Design review of a nanobody against PTS lactose/cellobiose transporter subunit IIA

The target was PTS lactose/cellobiose transporter subunit IIA from Clostridium innocuum.

Target sequence: MDDEIVECSMDMILNAGNARNACFQALEKMKDFSFCEAAELLEQAKQNILKSHQAHTGYMQKSIQQEQNEYCVLFAHAQDTLMTINTEINLTGYMMDIFRHYDERIRQLEAVIEKG

Starting nanobody, numbered sequentially rather than by an antibody scheme: QVQLVESGGGLVQAGGSLRLSCTASGYISDIEFAAWYRQAPGKERELVAAIARSGIIVYADSVKGRFTISRDNTKNTVSLQMDSLKPEDTAVYYCNAVVYIIRENQYGKFWGQGTQVTVSS

The two are predicted to dock like this:
Amino acid sequence: MDDEIVECSMDMILNAGNARNACFQALEKMKDFSFCEAAELLEQAKQNILKSHQAHTGYMQKSIQQEQNEYCVLFAHAQDTLMTINTEINLTGYMMDIFRHYDERIRQLEAVIEKG
Amino acid sequence: QVQLVESGGGLVQAGGSLRLSCTASGYISDIEFAAWYRQAPGKERELVAAIARSGIIVYADSVKGRFTISRDNTKNTVSLQMDSLKPEDTAVYYCNAVVYIIRENQYGKFWGQGTQVTVSS
């Protein structure tokens, strides 16, 4: 077992976990209609997932260059974790856009009611 | 503060057994990933075993069938059961783990300070 593949897997999991955590915090802010704060947290999630992708890509390029195709179930787990969390972040971005538009429509209706 | 504390090292005769423990202290909720490494005098540090929260386990070839890594979430502890010990297992054993830090609301990676294992002939 190559020490580097385990270290890479650990770094992938660490950075993906922190990306997911920021992503969940963005969802919490959306529940309070705090879309500016949600957007900042989602950007943090994207930066953390990028670090996870960079570790993954860096190891894959090195493995191909050295013609080492050892299967490591732990690395496969880290890759699955990274890809799953990447999907969660993308879906949260779409959800933020949808809910921001609905909030705008509700605020417009509330403004009409207050004038009436 | 988060600290990883190793215990269970010592002197044992060849063929004997030891159980190492690595306990994460501080305000943490889970050990996401943990690994045991070892370093013998004059040699580079090497992986011994690793375990993910999912239950996925890997071992170095040199310890397969003799060592067992396990995790206890209720105690935030990762253990390494070492059976059929050989003189070449003599090393300082280090725990490395990714844990969730409650006060920081994020994951962090930490190393323990190491515990000596000595296997006499």

All structures and binding effects described here were computed, not measured.

The first step made A50→E + V58→A + Y107→N in the nanobody. A50 had grazed target V6 and L74, V58 had rested on target M1 and L74, and Y107 had covered target G17 and N18, with a backbone hydrogen bond to N18. The predicted effect on binding was strongly unfavorable, so the starting design remained the parent, the best design so far. The complex could not be modelled with confidence. A charge beside nonpolar residues and the loss of packing surface were both plausible causes.

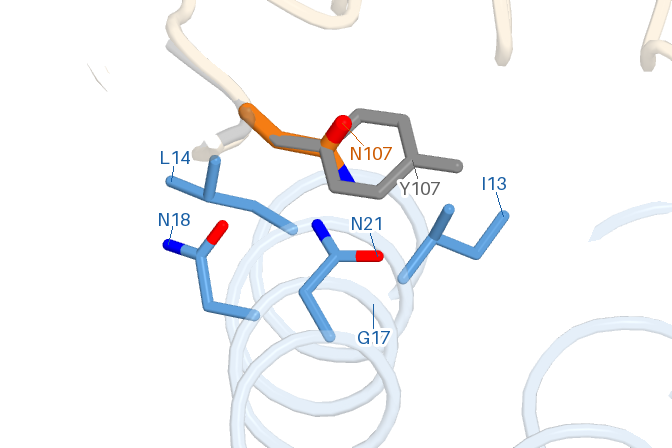
Y107→N, with the old side chain in gray, the new one in orange and target I13, L14, G17, N18 and N21 in blue. These views use one predicted model apiece and draw its polar contacts as dashes; the description keeps to bonds found in a majority of the models.

Next, Y107→A alone removed the CDR3 ring that lay over target G17 and N18. Predicted binding suffered badly, and again no reliable binding mode emerged. Glycine leaves a flat, open patch on a helix, and the ring probably supplied cover there that a methyl group could not.

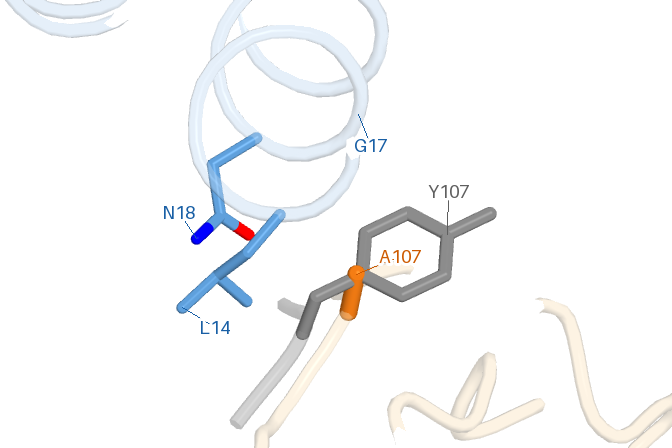
Y107→A beside target L14, G17 and N18.

Y107→W exchanged the same ring over target G17 and N18 for a larger one. Modelled binding held about steady, and the parent was retained. Tryptophan reproduced both the packing and the backbone hydrogen bond, suggesting that either aromatic face suited this patch.

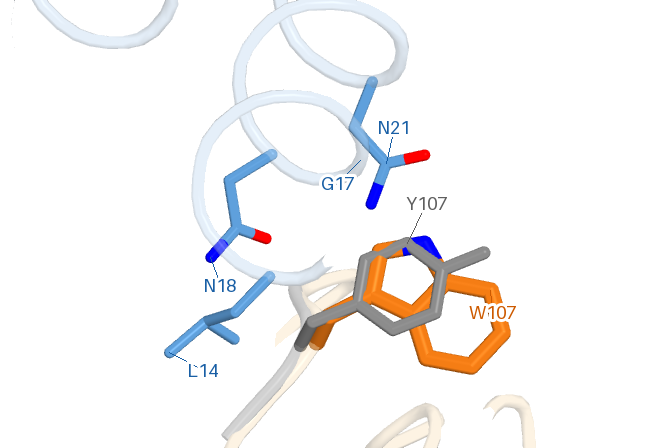
Y107→W beside target L14, G17, N18 and N21.

The following step combined I56→L + V98→L + Y107→W. In CDR2, I56 had contacted target V73, L74 and H77; in CDR3, V98 had met target M10 and L14, and Y107 target G17 and N18. Predicted binding was enhanced, and all three substitutions passed into the new parent. L98 additionally reached target I13, while L56 gave up target L74, and W107 kept its hydrogen bond to target N18 but packed only against G17. Binder Y100 lost a hydrogen bond to target N21. Leucine at 98 may have filled the hydrophobic patch better, though its contribution was not isolated.

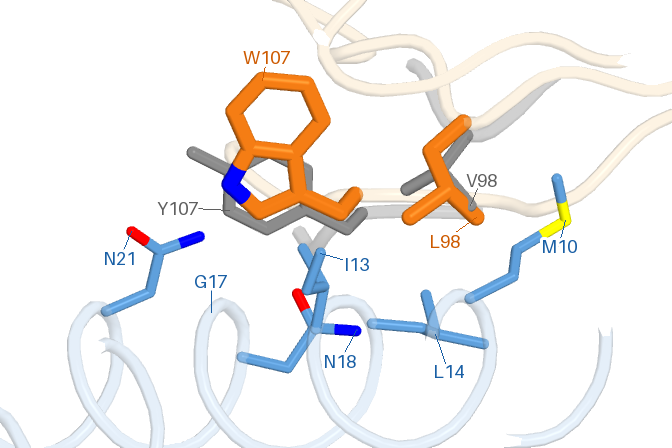
Y107→W and V98→L with target M10, I13, L14, G17, N18 and N21.

N96→V + L98→F + W107→S all fell in CDR3. N96 had leaned on target M10, L98 on target M10, I13 and L14, and W107 on target G17, with its hydrogen bond to N18. Binding dropped sharply, per the model, which could not place the nanobody reliably. Losing the ring at 107 echoed the alanine result, but the other substitutions could also have contributed.

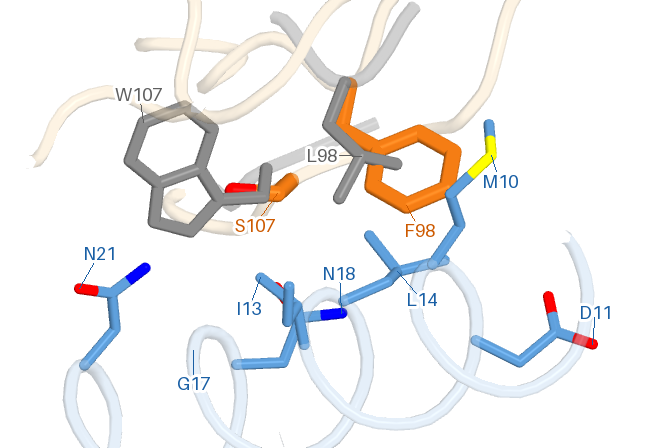
L98→F and W107→S with target M10, I13, L14, G17 and N18.

Then came F33→W + A52→W + L56→V. F33 in CDR1 had spanned target V6, S9, M10, I13 and L74, A52 had brushed target L74 and H77, and L56 had met target V73 and H77. The variant was predicted to bind far more loosely than the parent. W33 kept only target M10, W52 met M10 and L74, and V56 scarcely reached L74. Binder Y37 and D61 gained hydrogen bonds to target E7 and the M1 backbone, respectively, but binder V58, N96 and L98 lost packing. The two bulky rings may have pushed the surfaces out of register.

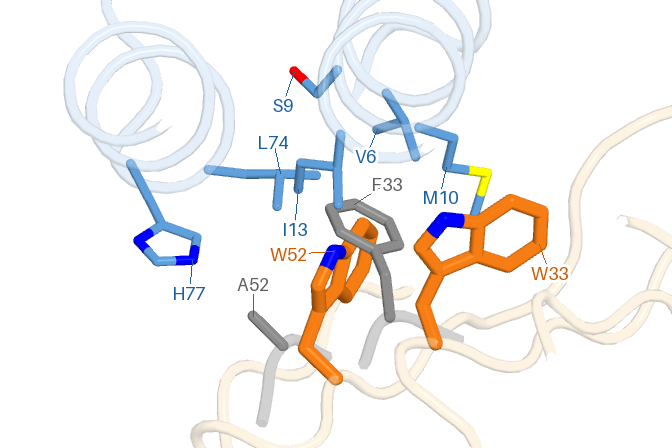
F33→W and A52→W with target V6, S9, M10, I13, L74 and H77.

In E32→Y + A50→S + L98→V, E32 had only skimmed target I13 and H77, and A50 target V6 and L74, whereas L98 had sat against target M10, I13 and L14. The computed effect was strongly unfavorable, with no dependable structure to inspect. Valine at 98 had been compatible with the starting interface, which cast suspicion on the other substitutions or on the combination.

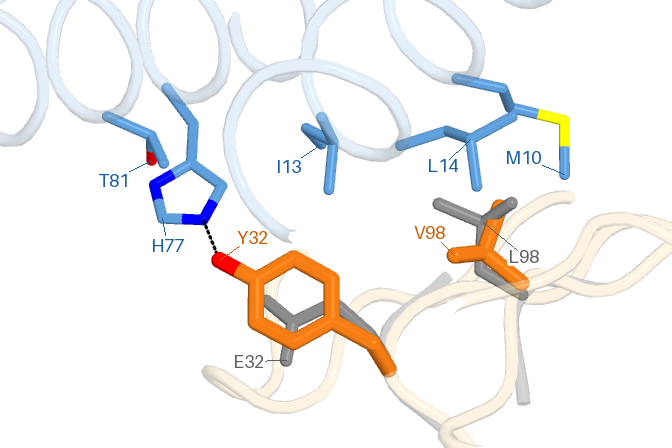
L98→V and E32→Y with target M10, I13, L14, H77 and T81.

A52→L + S54→A + L98→Y altered light CDR2 contacts, A52 with target L74 and H77 and S54 with H77, along with the leucine on target M10, I13 and L14. Predicted binding suffered greatly, and the arrangement of the complex was uncertain. A large ring with a hydroxyl may have fitted the nonpolar patch poorly, although the CDR2 changes could not be excluded.

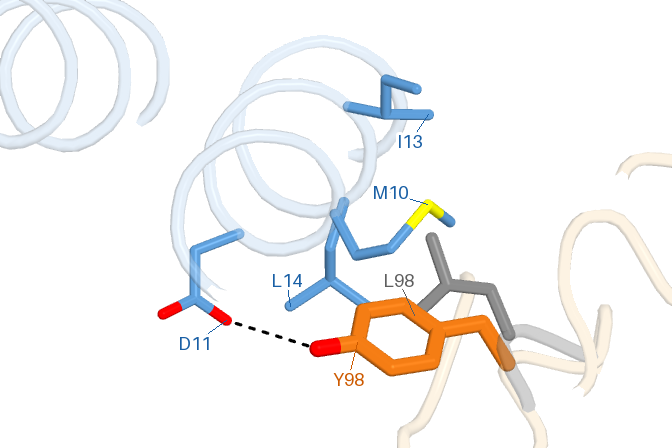
L98→Y beside target M10, D11, I13 and L14.

I28→V shortened a CDR1 residue that had no persistent contact with the target. Modelled binding improved over the parent, and the substitution was carried forward. V28 made no persistent contact either, so the contacts did not explain the gain.

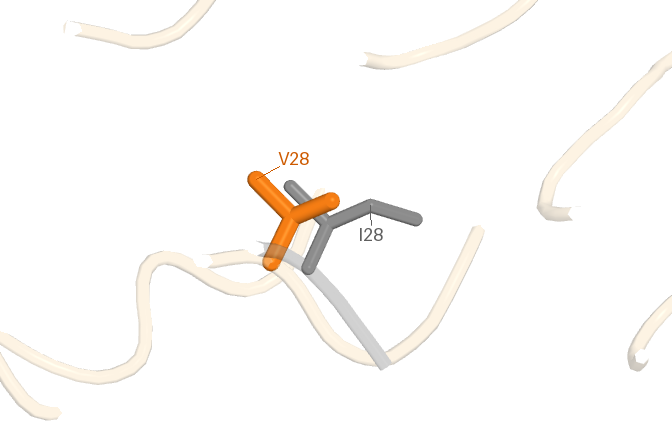
I28→V, with no target residue close enough to be drawn.

L98→F was then examined alone, replacing the leucine against target M10, I13 and L14. Predicted binding was greatly diminished, and no trustworthy complex resulted. Since phenylalanine is also hydrophobic, size or shape was the likely problem: this site seemed to accept branched aliphatic side chains but not a rigid ring.

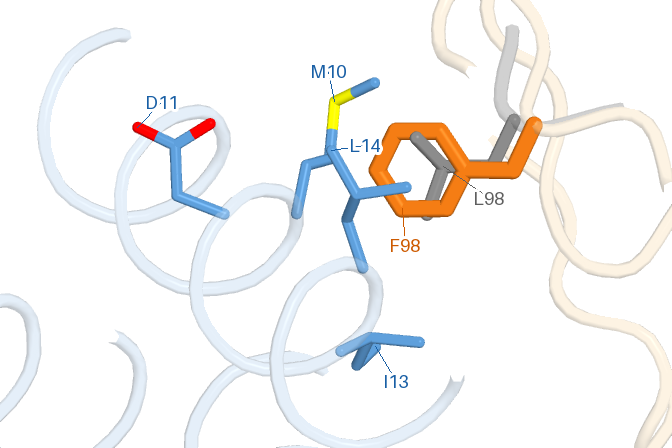
L98→F beside target M10, D11, I13 and L14.

F33→L + N105→L + W107→T followed. F33 had bridged target V6, S9, M10, I13 and L74, N105 had made a backbone hydrogen bond to target N21, and W107 had covered target G17 and N18. The model rated this variant a much looser binder than the parent. L33 retained only target M10 and L74, L105 added target Q25, T107 shifted to target L14, and binder K109 lost its packing against target M10. The backbone hydrogen bonds at 105 and 107 survived, so lost aromatic surface seemed the likelier cause.

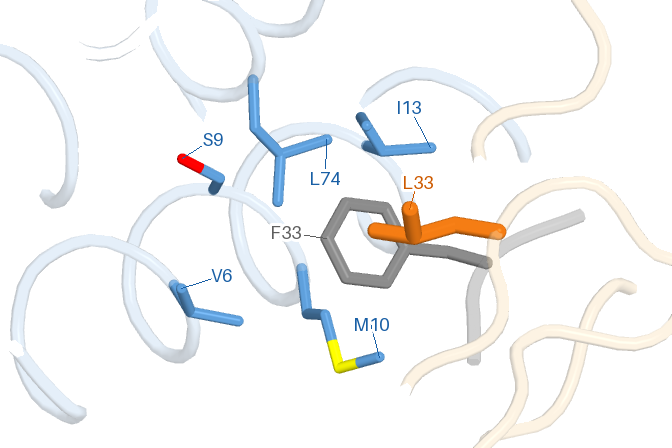
F33→L with target V6, S9, M10, I13 and L74.

A50→I enlarged the CDR2 alanine that just reached target V6 and L74. The predicted effect was strongly unfavorable. I50 did pack against both, and binder L56 gained target L74 while binder K109 gained a salt bridge to target E7. However, binder F33 lost target V6 and S9, and framework L47 lost its backbone hydrogen bond to target D3. The added bulk probably acted as a wedge.

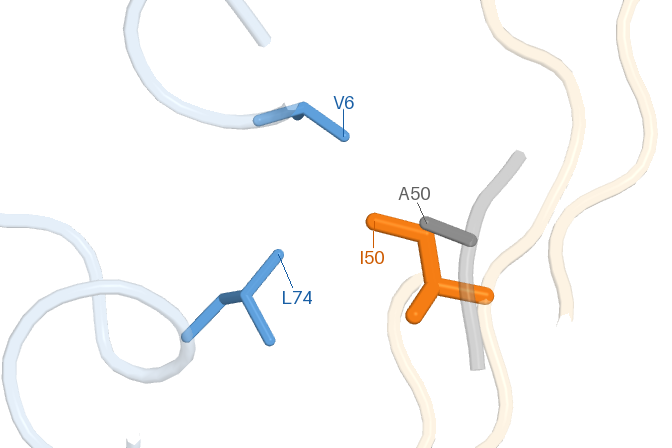
A50→I beside target V6 and L74.

G55→I added a side chain at a CDR2 position with no lasting target contact. Predicted binding improved, and this design became the parent. I55 itself formed no lasting contact, but nearby binder R53 now lay against target H77. Replacing a flexible glycine may have reshaped or steadied the loop.

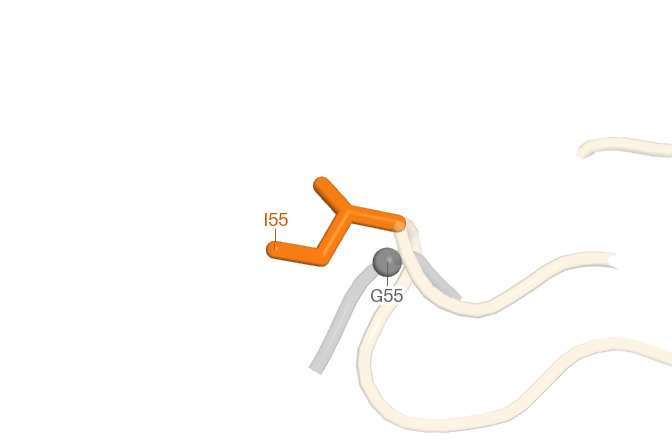
G55→I, with no target residue close enough to be drawn.

A50→I was repeated on this parent, where the alanine still only brushed target V6 and L74. Modelled binding deteriorated severely. Isoleucine again engaged both residues, while binder L47 lost its hydrogen bond to target D3 and its packing against D3 and V6. Disruption at L47 in both backgrounds supported the wedge interpretation.

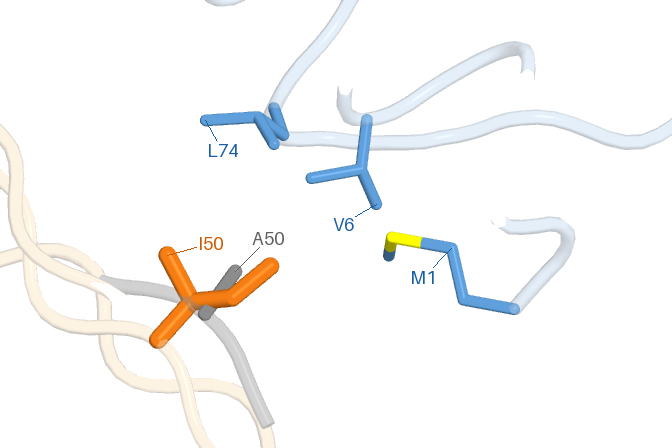
A50→I beside target M1, V6 and L74.

F33→L was examined by itself, removing the ring that spanned target V6, S9, M10, I13 and L74. Predicted binding was diminished. L33 held only target M10, and although binder E32 picked up packing against target I13 and a hydrogen bond to target H77, these did not compensate. Leucine apparently lacked the breadth to bridge the two target helices.

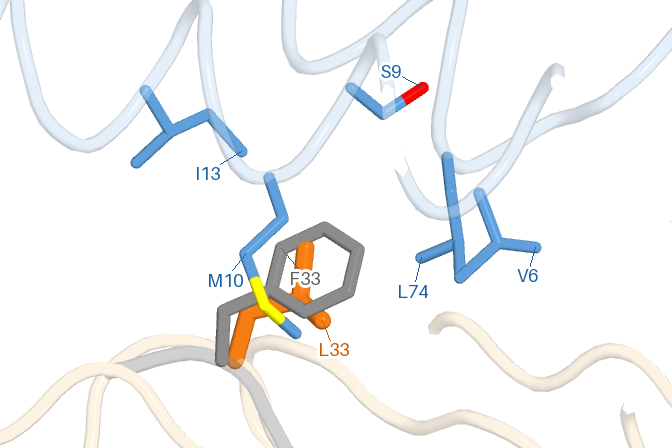
F33→L with target V6, S9, M10, I13 and L74.

In V58→A + L98→V + Y100→F, V58 had contacted target M1 and L74, L98 had contacted target M10, I13 and L14, and Y100 had lightly touched target N21. Binding dropped, per the model. A58 lost target L74, V98 lost target I13, and F100 remained marginal, while binder E32 and A50 settled against target I13 and V6, respectively. Shortening the two aliphatic side chains was a likely cause, though the three effects were not separable.

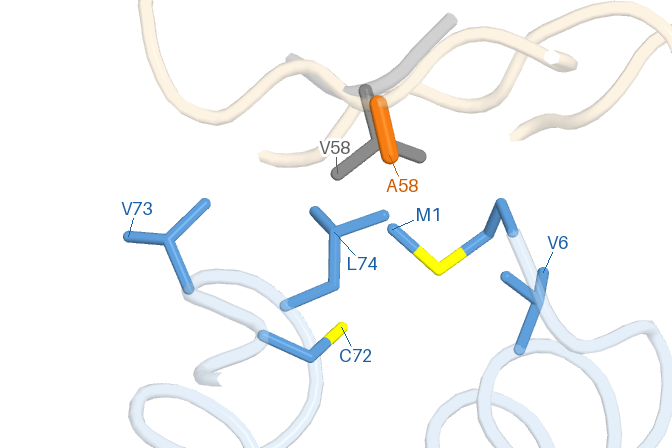
V58→A with target M1, V6, C72, V73 and L74.

A50→H put a polar ring where alanine had grazed target V6 and L74. Binding was predicted to be far looser than the parent's. H50 packed against target L74, but binder F33, L47 and V58 lost packing against target S9, D3 and L74, respectively. As with isoleucine, a larger residue seemed to displace its neighbours.

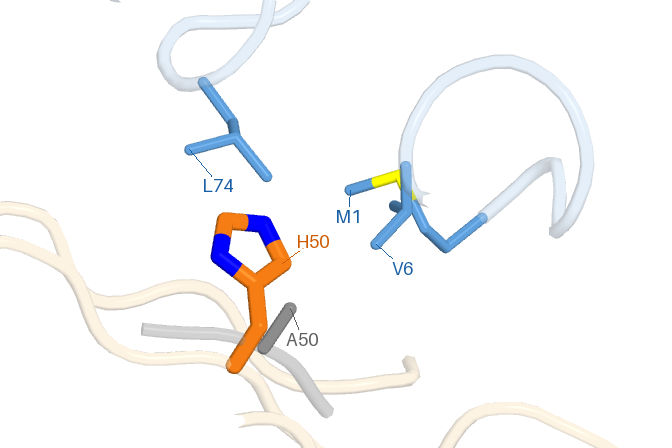
A50→H beside target M1, V6 and L74.

The best design carried I28→V + G55→I + I56→L + V98→L + Y107→W. It was predicted to bind far better than the starting nanobody, with a confidently modelled interface.

Final sequence: QVQLVESGGGLVQAGGSLRLSCTASGYVSDIEFAAWYRQAPGKERELVAAIARSILIVYADSVKGRFTISRDNTKNTVSLQMDSLKPEDTAVYYCNALVYIIRENQWGKFWGQGTQVTVSS

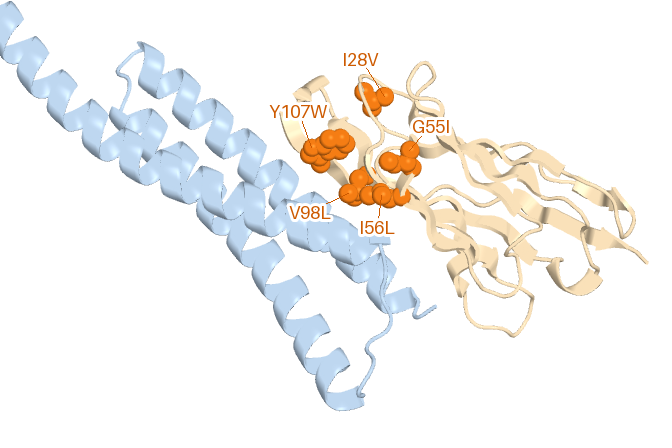
The final complex, with the target in pale blue, the binder in pale orange and side chains that differ from the start as orange spheres.

Overall, the predictions favored close, mostly hydrophobic packing against the target helix bearing V6 to N18 and the one bearing V73, L74 and H77. On the binder, that meant phenylalanine at 33 to span both helices, a branched aliphatic residue at 98, with leucine reaching target M10, I13 and L14, and tryptophan or tyrosine at 107 over target G17 and N18. Binder R53, L56 and V58 covered the V73 to H77 stretch of the target, and binder N96 added packing on target M10. Polar support included the backbone hydrogen bond from binder L47 to target D3 and the salt bridge from binder K109 to target D11, though neither position was varied. Binder V28 and I55 were favored without steady contacts of their own.

The predictions argued against enlarging binder A50, placing a ring at 98, shrinking 107 or trading F33 for leucine. New contacts did not rescue any variant that gave up established packing around binder F33 or L47.